An antibody Fv against an Anaerococcus DNA-packaging protein

The target, an Anaerococcus DNA-packaging protein or possibly one domain of it: MKNAEKIDSLTTLVKQREGILNSVQDEYIKAIVEGVIKELEKQHGISVNLDDMDIFMLIVDMASFRYSNRDSIEGFPKHLEYRLRNFYINKSNDIEGE

The starting Fv, numbered sequentially along each chain: VH: QVQLLESGAELARPGASVKLSCKASGYTFTVYWMQWVRQRPGQGLEWIGAILPDSGKTRYSQKFKGKATLTADTSSSTASMQLSSLASEDSAVYYCARSLLYIDYWGQGTSVTVSS VL: DIQMTQSPSSLSASLGGKVTITCKANQDISKYLAWYQHKPGKGPRLLIYYADKLESGISSRFSGSGSGRDYSFSISNLEPEDAATYYCLQDHGDPDTFGGGTKLEIK

Predicted complex (target, then binder):
């Protein structure tokens, strides 16, 4: 599937996770999803492959957190930080790929 | 268990329209794109288009714009494709298939026969 | 459109043998390629996704490889149920496009 379609699927999964049944916030949630992808690439140096289910689900979890905490300046919870760090370590160890 | 149950065989005259349905079960219907693919007799597979049921967003192959119209009914977990202005070259088996990252499950196919 | 050239169009092989099928794209598709098995009267079945990843529940007798424009699919230790038509599908470019198919017969 094209990356644009996968971003729309990510948006729908965030809505499902947060119990959102309408389309009123679709563009806002999509912007959060795109922001998370940019954060992974720019701030963590992770090349985002949306066919990688581990990164796909990490994006869902990070975007869901950002949506639920949209009025807060808090960082990610420790379990997400741990997953992110482990993903980065695994990608660094996999230096032949990409 | 994932199921995609496609509607029964269709027999139509040239110029008519038909509406094919694909009823989904065993997964969250709104989250997966529903793809549509056809196979004409003795030919390979052709991609027609896709719909995301949550938003109603669609994609179409340029060849099938104006020919195919995709809809989804989230209350019945049913995706539908209307084929208009049928011609003999539209005789084919039509498949629905779901995808989250890639197509991972296909329906059994619906035969459409267009004859004078 | 991304054109997928699949070879061969048909082949015959003996039980216990090995076959290899290729798909070549007319441009880089970045491993966004899947392999499907299709038997008459049934919907296609996903075997391999992202060029080389085995779908859950699929026998490890099926394998895939490749990158860029050149991709291969192999079946080892052929069994009678492997008789089918096999297709590659790219979903990197719009529209999605299939290879022409390979009909495999088992002797």
């Amino acid at each position: 599937m094209k990356n644009a379609e996968k971003i729309d699927s990510l948006t729908t999964l965030v809505k499902q996770r947060e119990g959102i049944l309408n389309s009123v916030q679709d563009e806002y949630i999509k912007a959060i999803v795109e922001g998370v992808i940019k954060e992974l690439e720019k701030q963590h140096g992770i090349s985002v492959n949306l066919d990688d289910m581990d990164i796909f689900m990490l994006i869902v979890d990070m975007a869901s957190f950002r949506y639920s905490n949209r009025d807060s300046i808090e960082g990610f919870p420790k379990h997400l930080e741990y997953r992110l760090r482990n993903f980065y370590i695994n990608k660094s160890n996999d230096i032949e790929g990409e | 268990q994932v199921q995609l149950l496609e509607s029964g065989a269709e027999l139509a005259r040239p110029g008519a329209s038909v509406k094919l349905s694909c009823k989904a079960s065993g997964y969250t219907f709104t989250v997966y794109w529903m793809q549509w693919v056809r196979q004409r007799p003795g030919q390979g597979l052709e991609w027609i288009g896709a719909i995301l049921p949550d938003s109603g967003k669609t994609r179409y192959s340029q060849k099938f714009k104006g020919k195919a119209t995709l809809t989804a009914d989230t209350s019945s977990s049913t995706a539908s494709m209307q084929l208009s202005s049928l011609a003999s070259e539209d005789s084919a088996v039509y498949y629905c298939a779901r995808s989250l990252l890639y197509i991972d499950y296909w329906g059994q196919g619906t035969s459409v026969t267009v004859s004078s | 459109d991304i054109q997928m050239t699949q070879s061969p169009s048909s082949l015959s092989a003996s039980l216990g043998g090995k076959v290899t099928i290729t798909c070549k794209a007319n441009q880089d598709i970045s491993k966004y390629l899947a392999w499907y098995q299709h038997k008459p009267g049934k919907g296609p079945r996903l075997l391999i996704y992202y060029a080389d990843k085995l779908e859950s529940g699929i026998s490890s007798r099926f394998s895939g490889s490749g990158s860029g424009r050149d991709y291969s699919f192999s079946i080892s230790n052929l069994e009678p149920e492997d008789a089918a038509t096999y297709y590659c599908l790219q979903d990197h470019g719009d529209p999605d496009t299939f290879g022409g198919g390979t009909k495999l017969e088992i002797k």

All structures and binding outcomes here are computed predictions; none comes from an experiment.

1. What happens with serine in place of heavy Thr28, glutamate for heavy Arg59, valine for heavy Leu101 and histidine for light Tyr50? The originals contact, respectively, target Gln16; Lys2 and Glu5; Asp51, Met53 and Phe56; and Asn49 and Asp51. Prediction: The variant comes out behind, with no reliable pose. Glu59 may repel target Glu5, but no substitution can be singled out.

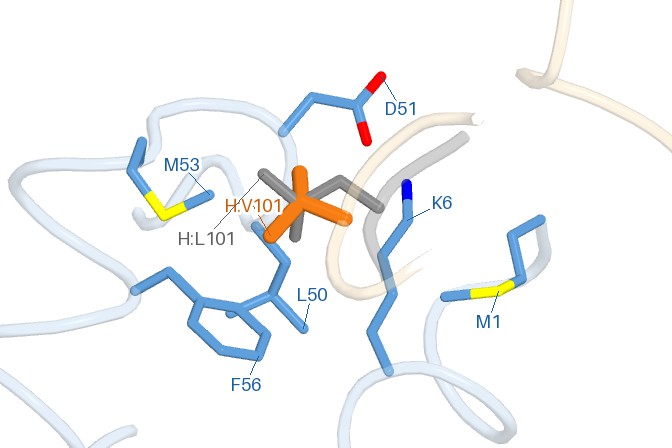
Valine replaces heavy Leu101 near target Asp51, Met53 and Phe56, with the old side chain gray, the new orange and the target's residues blue. In every panel, a dashed line is a polar contact in that particular model; the discussion ignores those that don't recur across predictions.

2. What about valine in place of heavy Thr28, arginine for Ser55, proline for Leu101 and serine for Tyr102, all on that chain? Thr28 hydrogen-bonds to target Gln16, Leu101 meets Asp51, Met53 and Phe56, and the others lack steady contacts. Prediction: This also falls behind. Its placement is too uncertain for contacts to explain why.

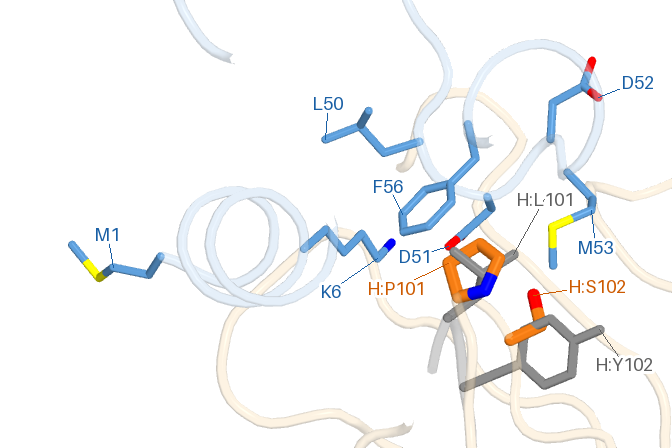
Heavy Pro101 and Ser102 near target Asp51, Met53 and Phe56.

3. How does glycine fare in place of light Tyr32, a CDR-L1 residue that hydrogen-bonds to target Asn49 and rests against Asp51? Prediction: It comes out ahead and becomes the best design so far. Gly32 only grazes Asp51, but the light Ser30 backbone bonds to Asn49, and heavy Leu100 and Tyr102 reach target Met53. Removing the ring may let neighbouring loops settle closer.

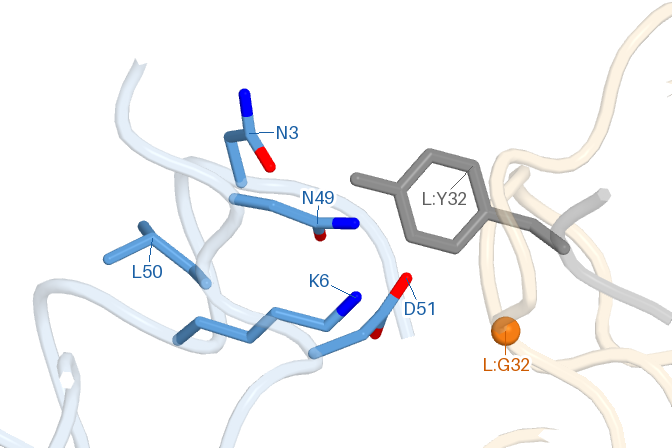
Glycine replaces light Tyr32 near target Asn49 and Asp51.

4. What follows from isoleucine in place of heavy Thr30 and threonine for light Asp94? Thr30 brushes target Thr12 and Gln16, and Asp94 brushes Lys2. Prediction: The pair comes out behind. Both new side chains make only faint contact, and heavy Leu100 and Tyr102 lose target Met53, which may account for the decline.

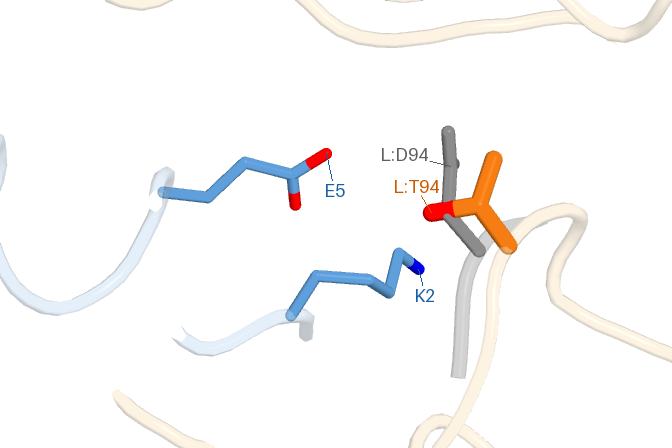
Threonine replaces light Asp94 near target Lys2 and Glu5.

5. What does arginine do in place of heavy Tyr102, which lies against target Met53 from CDR-H3? Prediction: The variant comes out about level and is not kept. Arg102 skims target Asp51. Heavy Trp33 regains a bond to the target Glu5 backbone, perhaps offsetting lost contacts with Asn49, Asp52 and Met53.

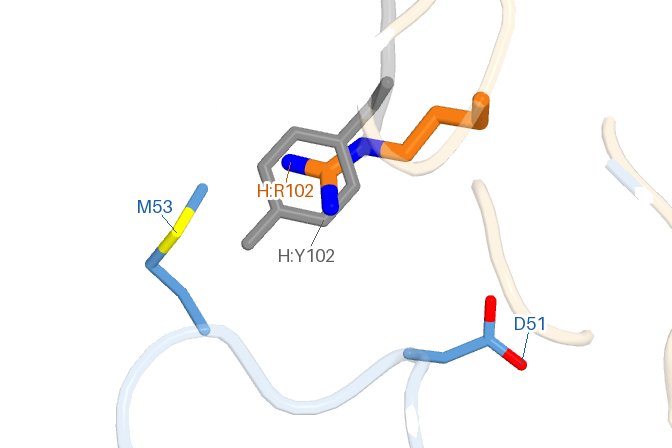
Arginine replaces heavy Tyr102 near target Asp51 and Met53.

6. What about proline in place of heavy Val31 and phenylalanine for heavy Leu52? Val31 touches target Thr12, Leu13 and Gln16, and Leu52 touches Asp8. Prediction: The variant moves ahead, and both substitutions carry forward. Pro31 holds Thr12 and Leu13 and adds a backbone hydrogen bond to Ser9, while Phe52 spans Asp8, Ser9 and Thr12. Together they probably cover this target helix better.

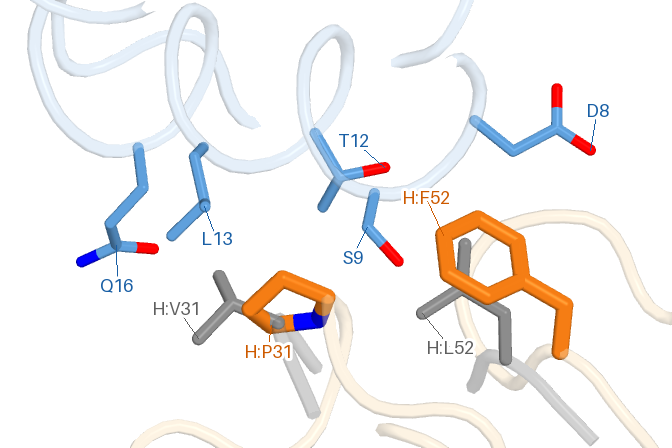
Heavy Pro31 and Phe52 near target Asp8, Ser9, Thr12, Leu13 and Gln16.

7. How does glutamate compare in place of heavy Asp54? This CDR-H2 aspartate hydrogen-bonds to target Thr12, forms a salt bridge with Lys15 and sits near the like-charged Asp26. Prediction: Glutamate comes out far behind. The salt bridge survives, but the hydrogen bond goes, suggesting that only the shorter acid has the right reach for both partners.

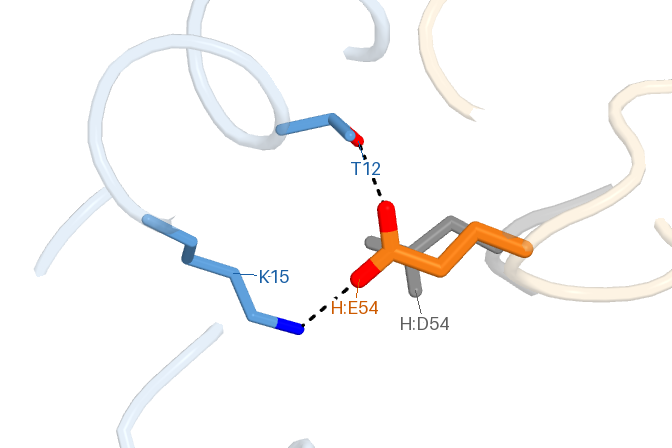
Glutamate replaces heavy Asp54 near target Thr12 and Lys15.

8. What happens with isoleucine in place of heavy Leu101, which contacts target Lys6, Asp51, Met53 and Phe56 and shares a backbone hydrogen bond with Met1? Prediction: Isoleucine comes out ahead and is kept. The packing persists without the backbone bond, and heavy Leu100 now reaches target Leu13. Branching nearer the backbone may seat the loop better on this hydrophobic patch.

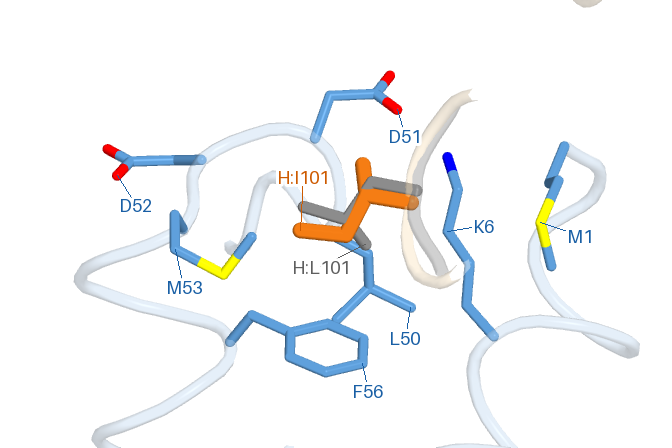
Isoleucine replaces heavy Leu101 near target Lys6, Asp51, Met53 and Phe56.

9. And asparagine in place of heavy Leu100, which nestles against target Leu13 and Phe56? Prediction: It drops far behind. Asn100 loses both partners and hardly reaches Met53. A polar amide is probably a poor match for these nonpolar side chains.

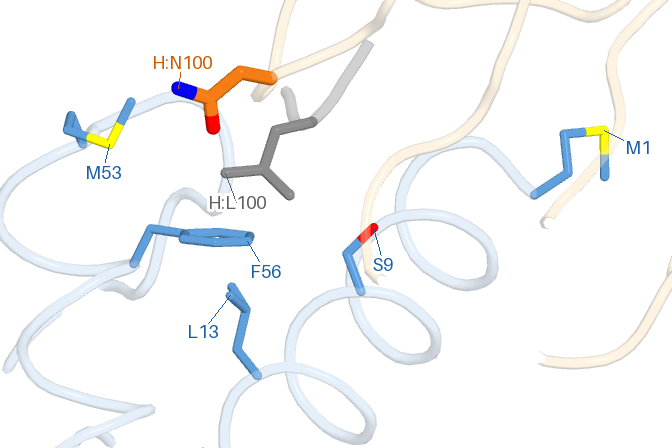
Asparagine replaces heavy Leu100 near target Leu13, Met53 and Phe56.

10. What comes of phenylalanine in place of heavy Thr28, arginine for heavy Tyr102, arginine for light Lys31 and threonine for light Tyr50? Thr28 touches target Gln16, Tyr102 grazes Met1 and Met53, Lys31 has no steady partner, and Tyr50 engages Asn49 and Asp51. Prediction: The variant comes out ahead, and all four carry forward. Phe28 rests on Gln16, Arg102 hydrogen-bonds to the Asp51 backbone, Thr50 only skims Asp51, and Arg31 stays free. The new bond may help, but arginine alone was neutral in variant 5, so the credit remains shared.

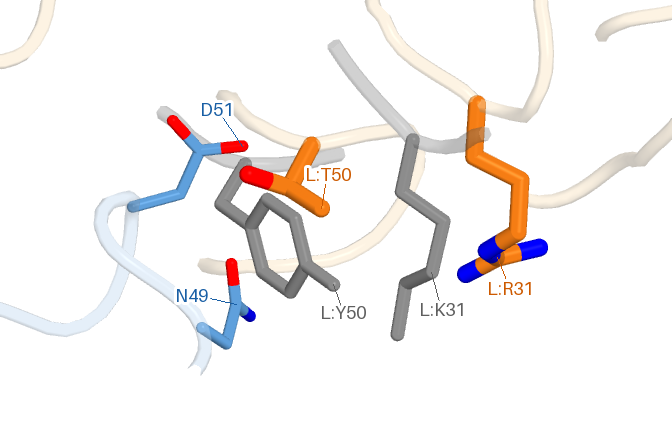
Light Thr50 and Arg31 near target Asn49 and Asp51.

11. What about arginine in place of heavy Leu100 and phenylalanine for light Tyr49? Leu100 contacts target Leu13, Met53 and Phe56, while Tyr49, in the framework, has no steady contact. Prediction: The pair lands far behind, without a dependable pose. A charge in the hydrophobic patch is the likelier cause, though it is not tested alone.

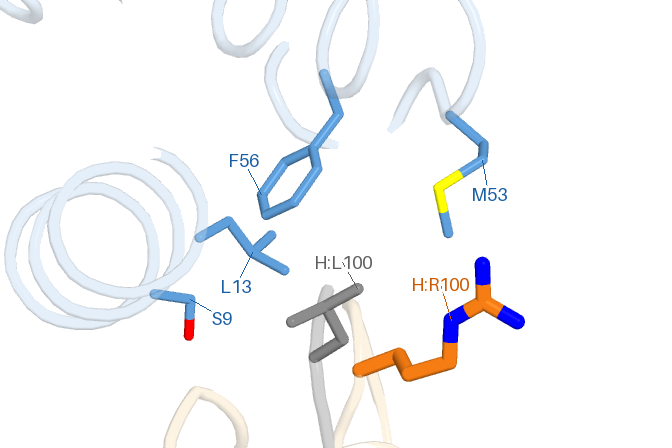
Arginine replaces heavy Leu100 near target Leu13, Met53 and Phe56.

12. How does the heavy chain fare with alanine in place of Phe28, leucine for Phe52, proline for Leu100 and asparagine for Arg102? The originals meet, respectively, target Gln16; Asp8, Ser9 and Thr12; Leu13, Met53 and Phe56; and the Asp51 backbone. Prediction: It comes out far behind. Leu52 retains only Asp8, Pro100 only Met53, and the other two make glancing contact. Smaller side chains probably leave too much uncovered.

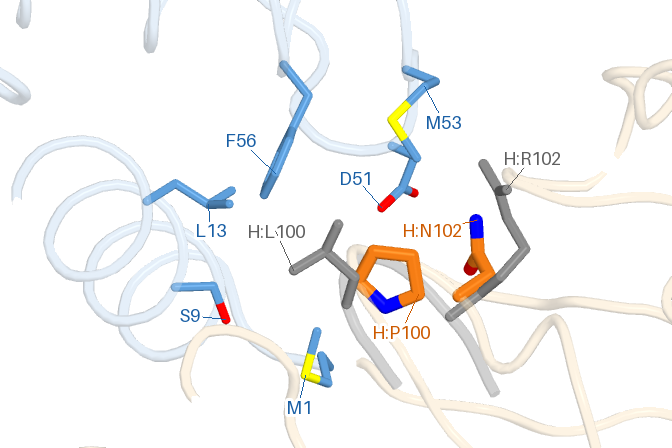
Heavy Pro100 and Asn102 near target Leu13, Asp51, Met53 and Phe56.

13. What follows from asparagine in place of heavy Trp33 and glutamine for light Asp91? Trp33 lies against target Met1 and Glu5 and bonds to the Glu5 backbone; Asp91 hydrogen-bonds to Met1 and Lys2. Prediction: The variant falls far behind, and no trustworthy pose emerges. Changing two anchors at once may loosen the hold on the target's N-terminus.

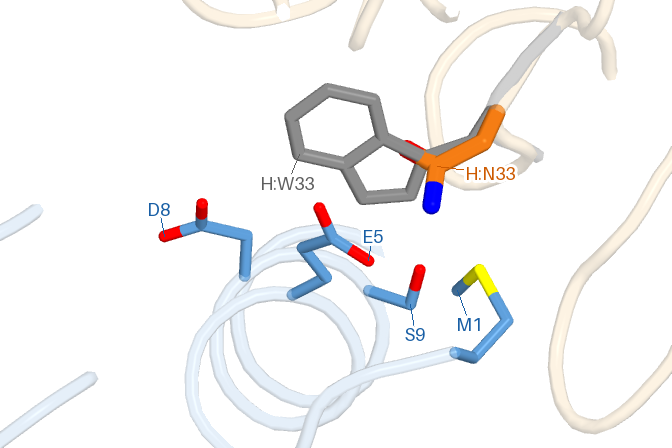
Asparagine replaces heavy Trp33 near target Met1 and Glu5, with the variant overlaid on the earlier design's pose.

14. What about serine in place of heavy Pro31 and alanine for heavy Ser99? Pro31 contacts target Ser9, Thr12, Leu13 and Gln16, and Ser99 touches Met1. Prediction: They come out behind. Most contacts persist, but Ser31 loses Gln16 and heavy Arg59 no longer lies snugly against target Glu5. Proline's rigidity may matter, though the pair is not separated.

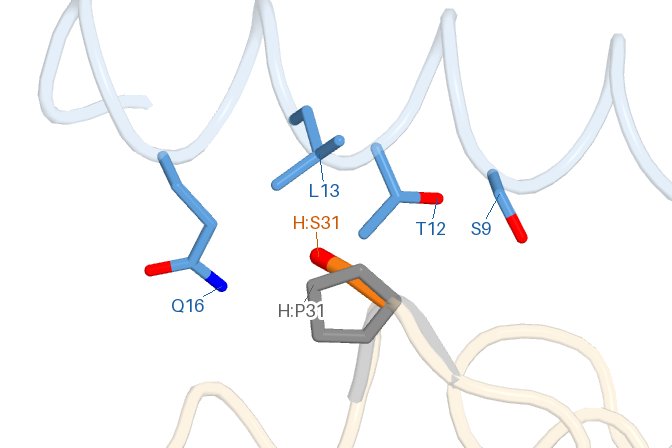
Serine replaces heavy Pro31 near target Ser9, Thr12, Leu13 and Gln16.

15. What happens with aspartate in place of heavy Pro31, tyrosine for heavy Phe52, alanine for heavy Ile101 and tyrosine for light His92? Pro31 and Phe52 cover the target helix from Asp8 to Gln16, Ile101 meets Met53 and Phe56, and His92 brushes Lys2. Prediction: This ends up far behind, its pose unresolved. Lost hydrophobic packing at positions 31 and 101 is one possible reason.

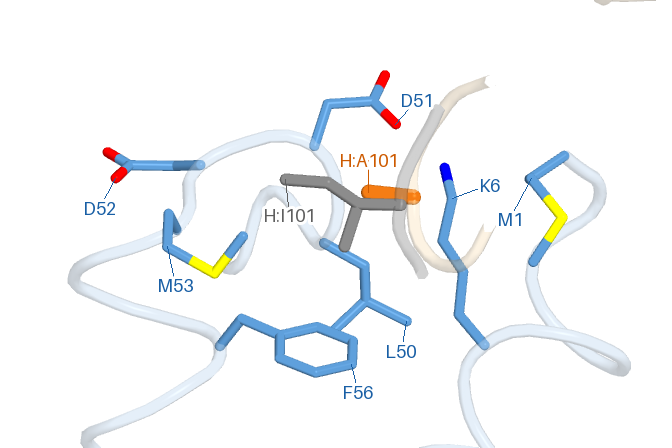
Alanine replaces heavy Ile101 near target Met53 and Phe56, with the variant overlaid on the earlier design's pose.

16. How about leucine in place of heavy Phe52, phenylalanine for heavy Leu100, leucine for heavy Ile101 and glutamate for light Asp91? The originals contact, respectively, target Asp8, Ser9 and Thr12; Leu13, Met53 and Phe56; Met53 and Phe56; and Met1 and Lys2. Prediction: The combination comes out far behind. Leu101 and Glu91 preserve their contacts, but Leu52 keeps only Asp8 and Phe100 only Met53. Shape seems to matter as well as hydrophobicity.

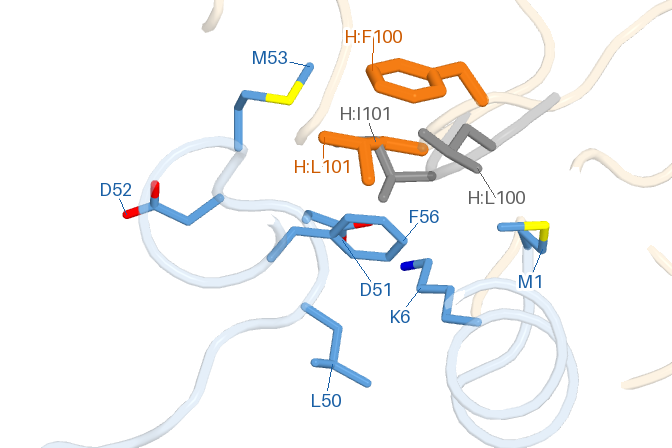
Heavy Leu101 and Phe100 near target Asp51, Met53 and Phe56.

17. What does tyrosine do in place of heavy Arg59, which forms a salt bridge with target Glu5 but sits near the positive Lys2? Prediction: Tyrosine comes out behind. It still touches Glu5 but cannot pair with its charge, and the salt bridge apparently outweighs the repulsion from Lys2.

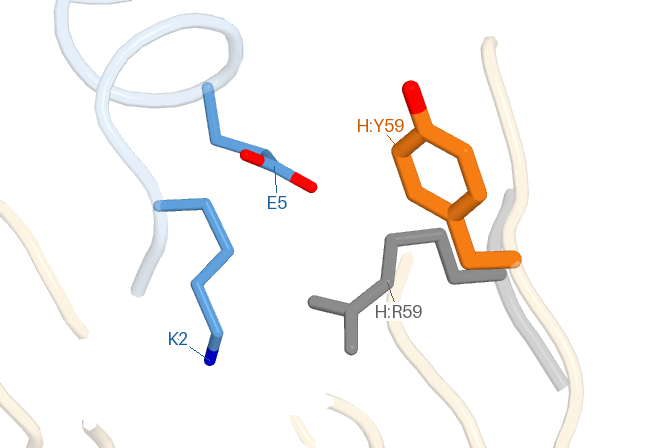
Tyrosine replaces heavy Arg59 near target Lys2 and Glu5.

18. What about asparagine alone in place of heavy Trp33, the partner of target Met1 and Glu5? Prediction: It finishes behind. Asn33 keeps Met1 but loses Glu5, probably for lack of the indole's reach. The loss is smaller than in variant 13, suggesting that light Gln91 added to that one.

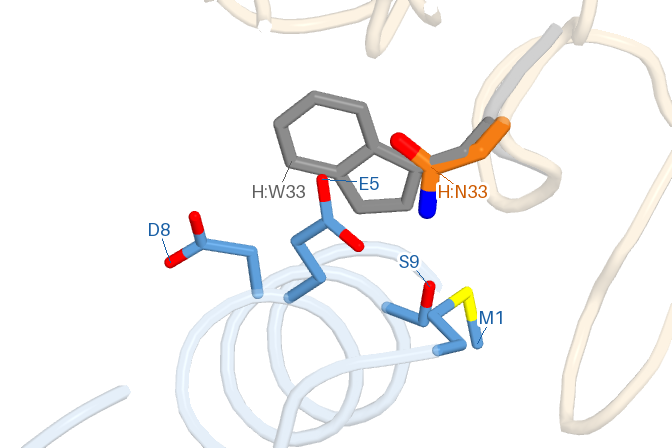
Asparagine replaces heavy Trp33 near target Met1 and Glu5.

The best design overall is variant 10, which comes out far ahead of the start in the prediction, with a confidently modelled interface. It carries heavy Phe28, Pro31, Phe52, Ile101 and Arg102, and light Arg31, Gly32 and Thr50.

Its sequence: VH: QVQLLESGAELARPGASVKLSCKASGYFFTPYWMQWVRQRPGQGLEWIGAIFPDSGKTRYSQKFKGKATLTADTSSSTASMQLSSLASEDSAVYYCARSLIRIDYWGQGTSVTVSS VL: DIQMTQSPSSLSASLGGKVTITCKANQDISRGLAWYQHKPGKGPRLLIYTADKLESGISSRFSGSGSGRDYSFSISNLEPEDAATYYCLQDHGDPDTFGGGTKLEIK

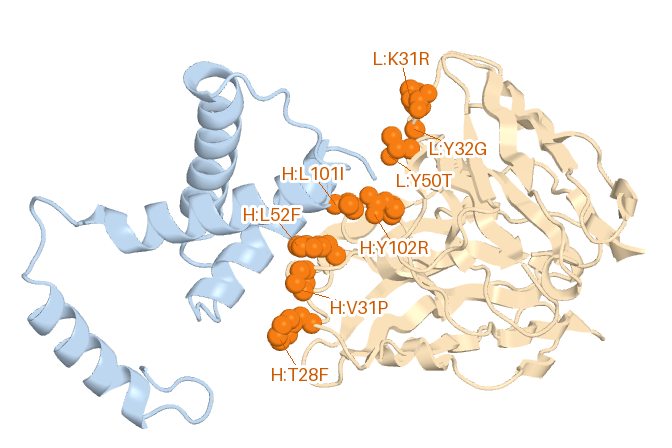
The whole final complex, with the target pale blue, the binder pale orange and side chains that differ from the start as orange spheres.

For this target, the predictions favor aliphatic side chains, heavy Leu100 and Ile101, on the patch formed by target Leu13, Met53 and Phe56. Along the target helix, they favor the rings of heavy Pro31 and Phe52, which arrived together, and the short acid Asp54 against target Thr12 and Lys15. At the target's N-terminus, they favor heavy Trp33 over Met1 and Glu5, a positive heavy Arg59 beside Glu5, and probably an acid at light 91. Heavy Lys57 and light Asp96 also form salt bridges, with target Asp8 and Lys2, but are never varied. Light position 32 does better with glycine than tyrosine.

The predictions argue against lengthening heavy Asp54, shrinking Trp33 or removing the charge of Arg59. They especially disfavor replacing heavy Leu100: every variant that does so, whether with a polar, charged, cyclic or aromatic residue, falls far behind, although only asparagine is tried alone.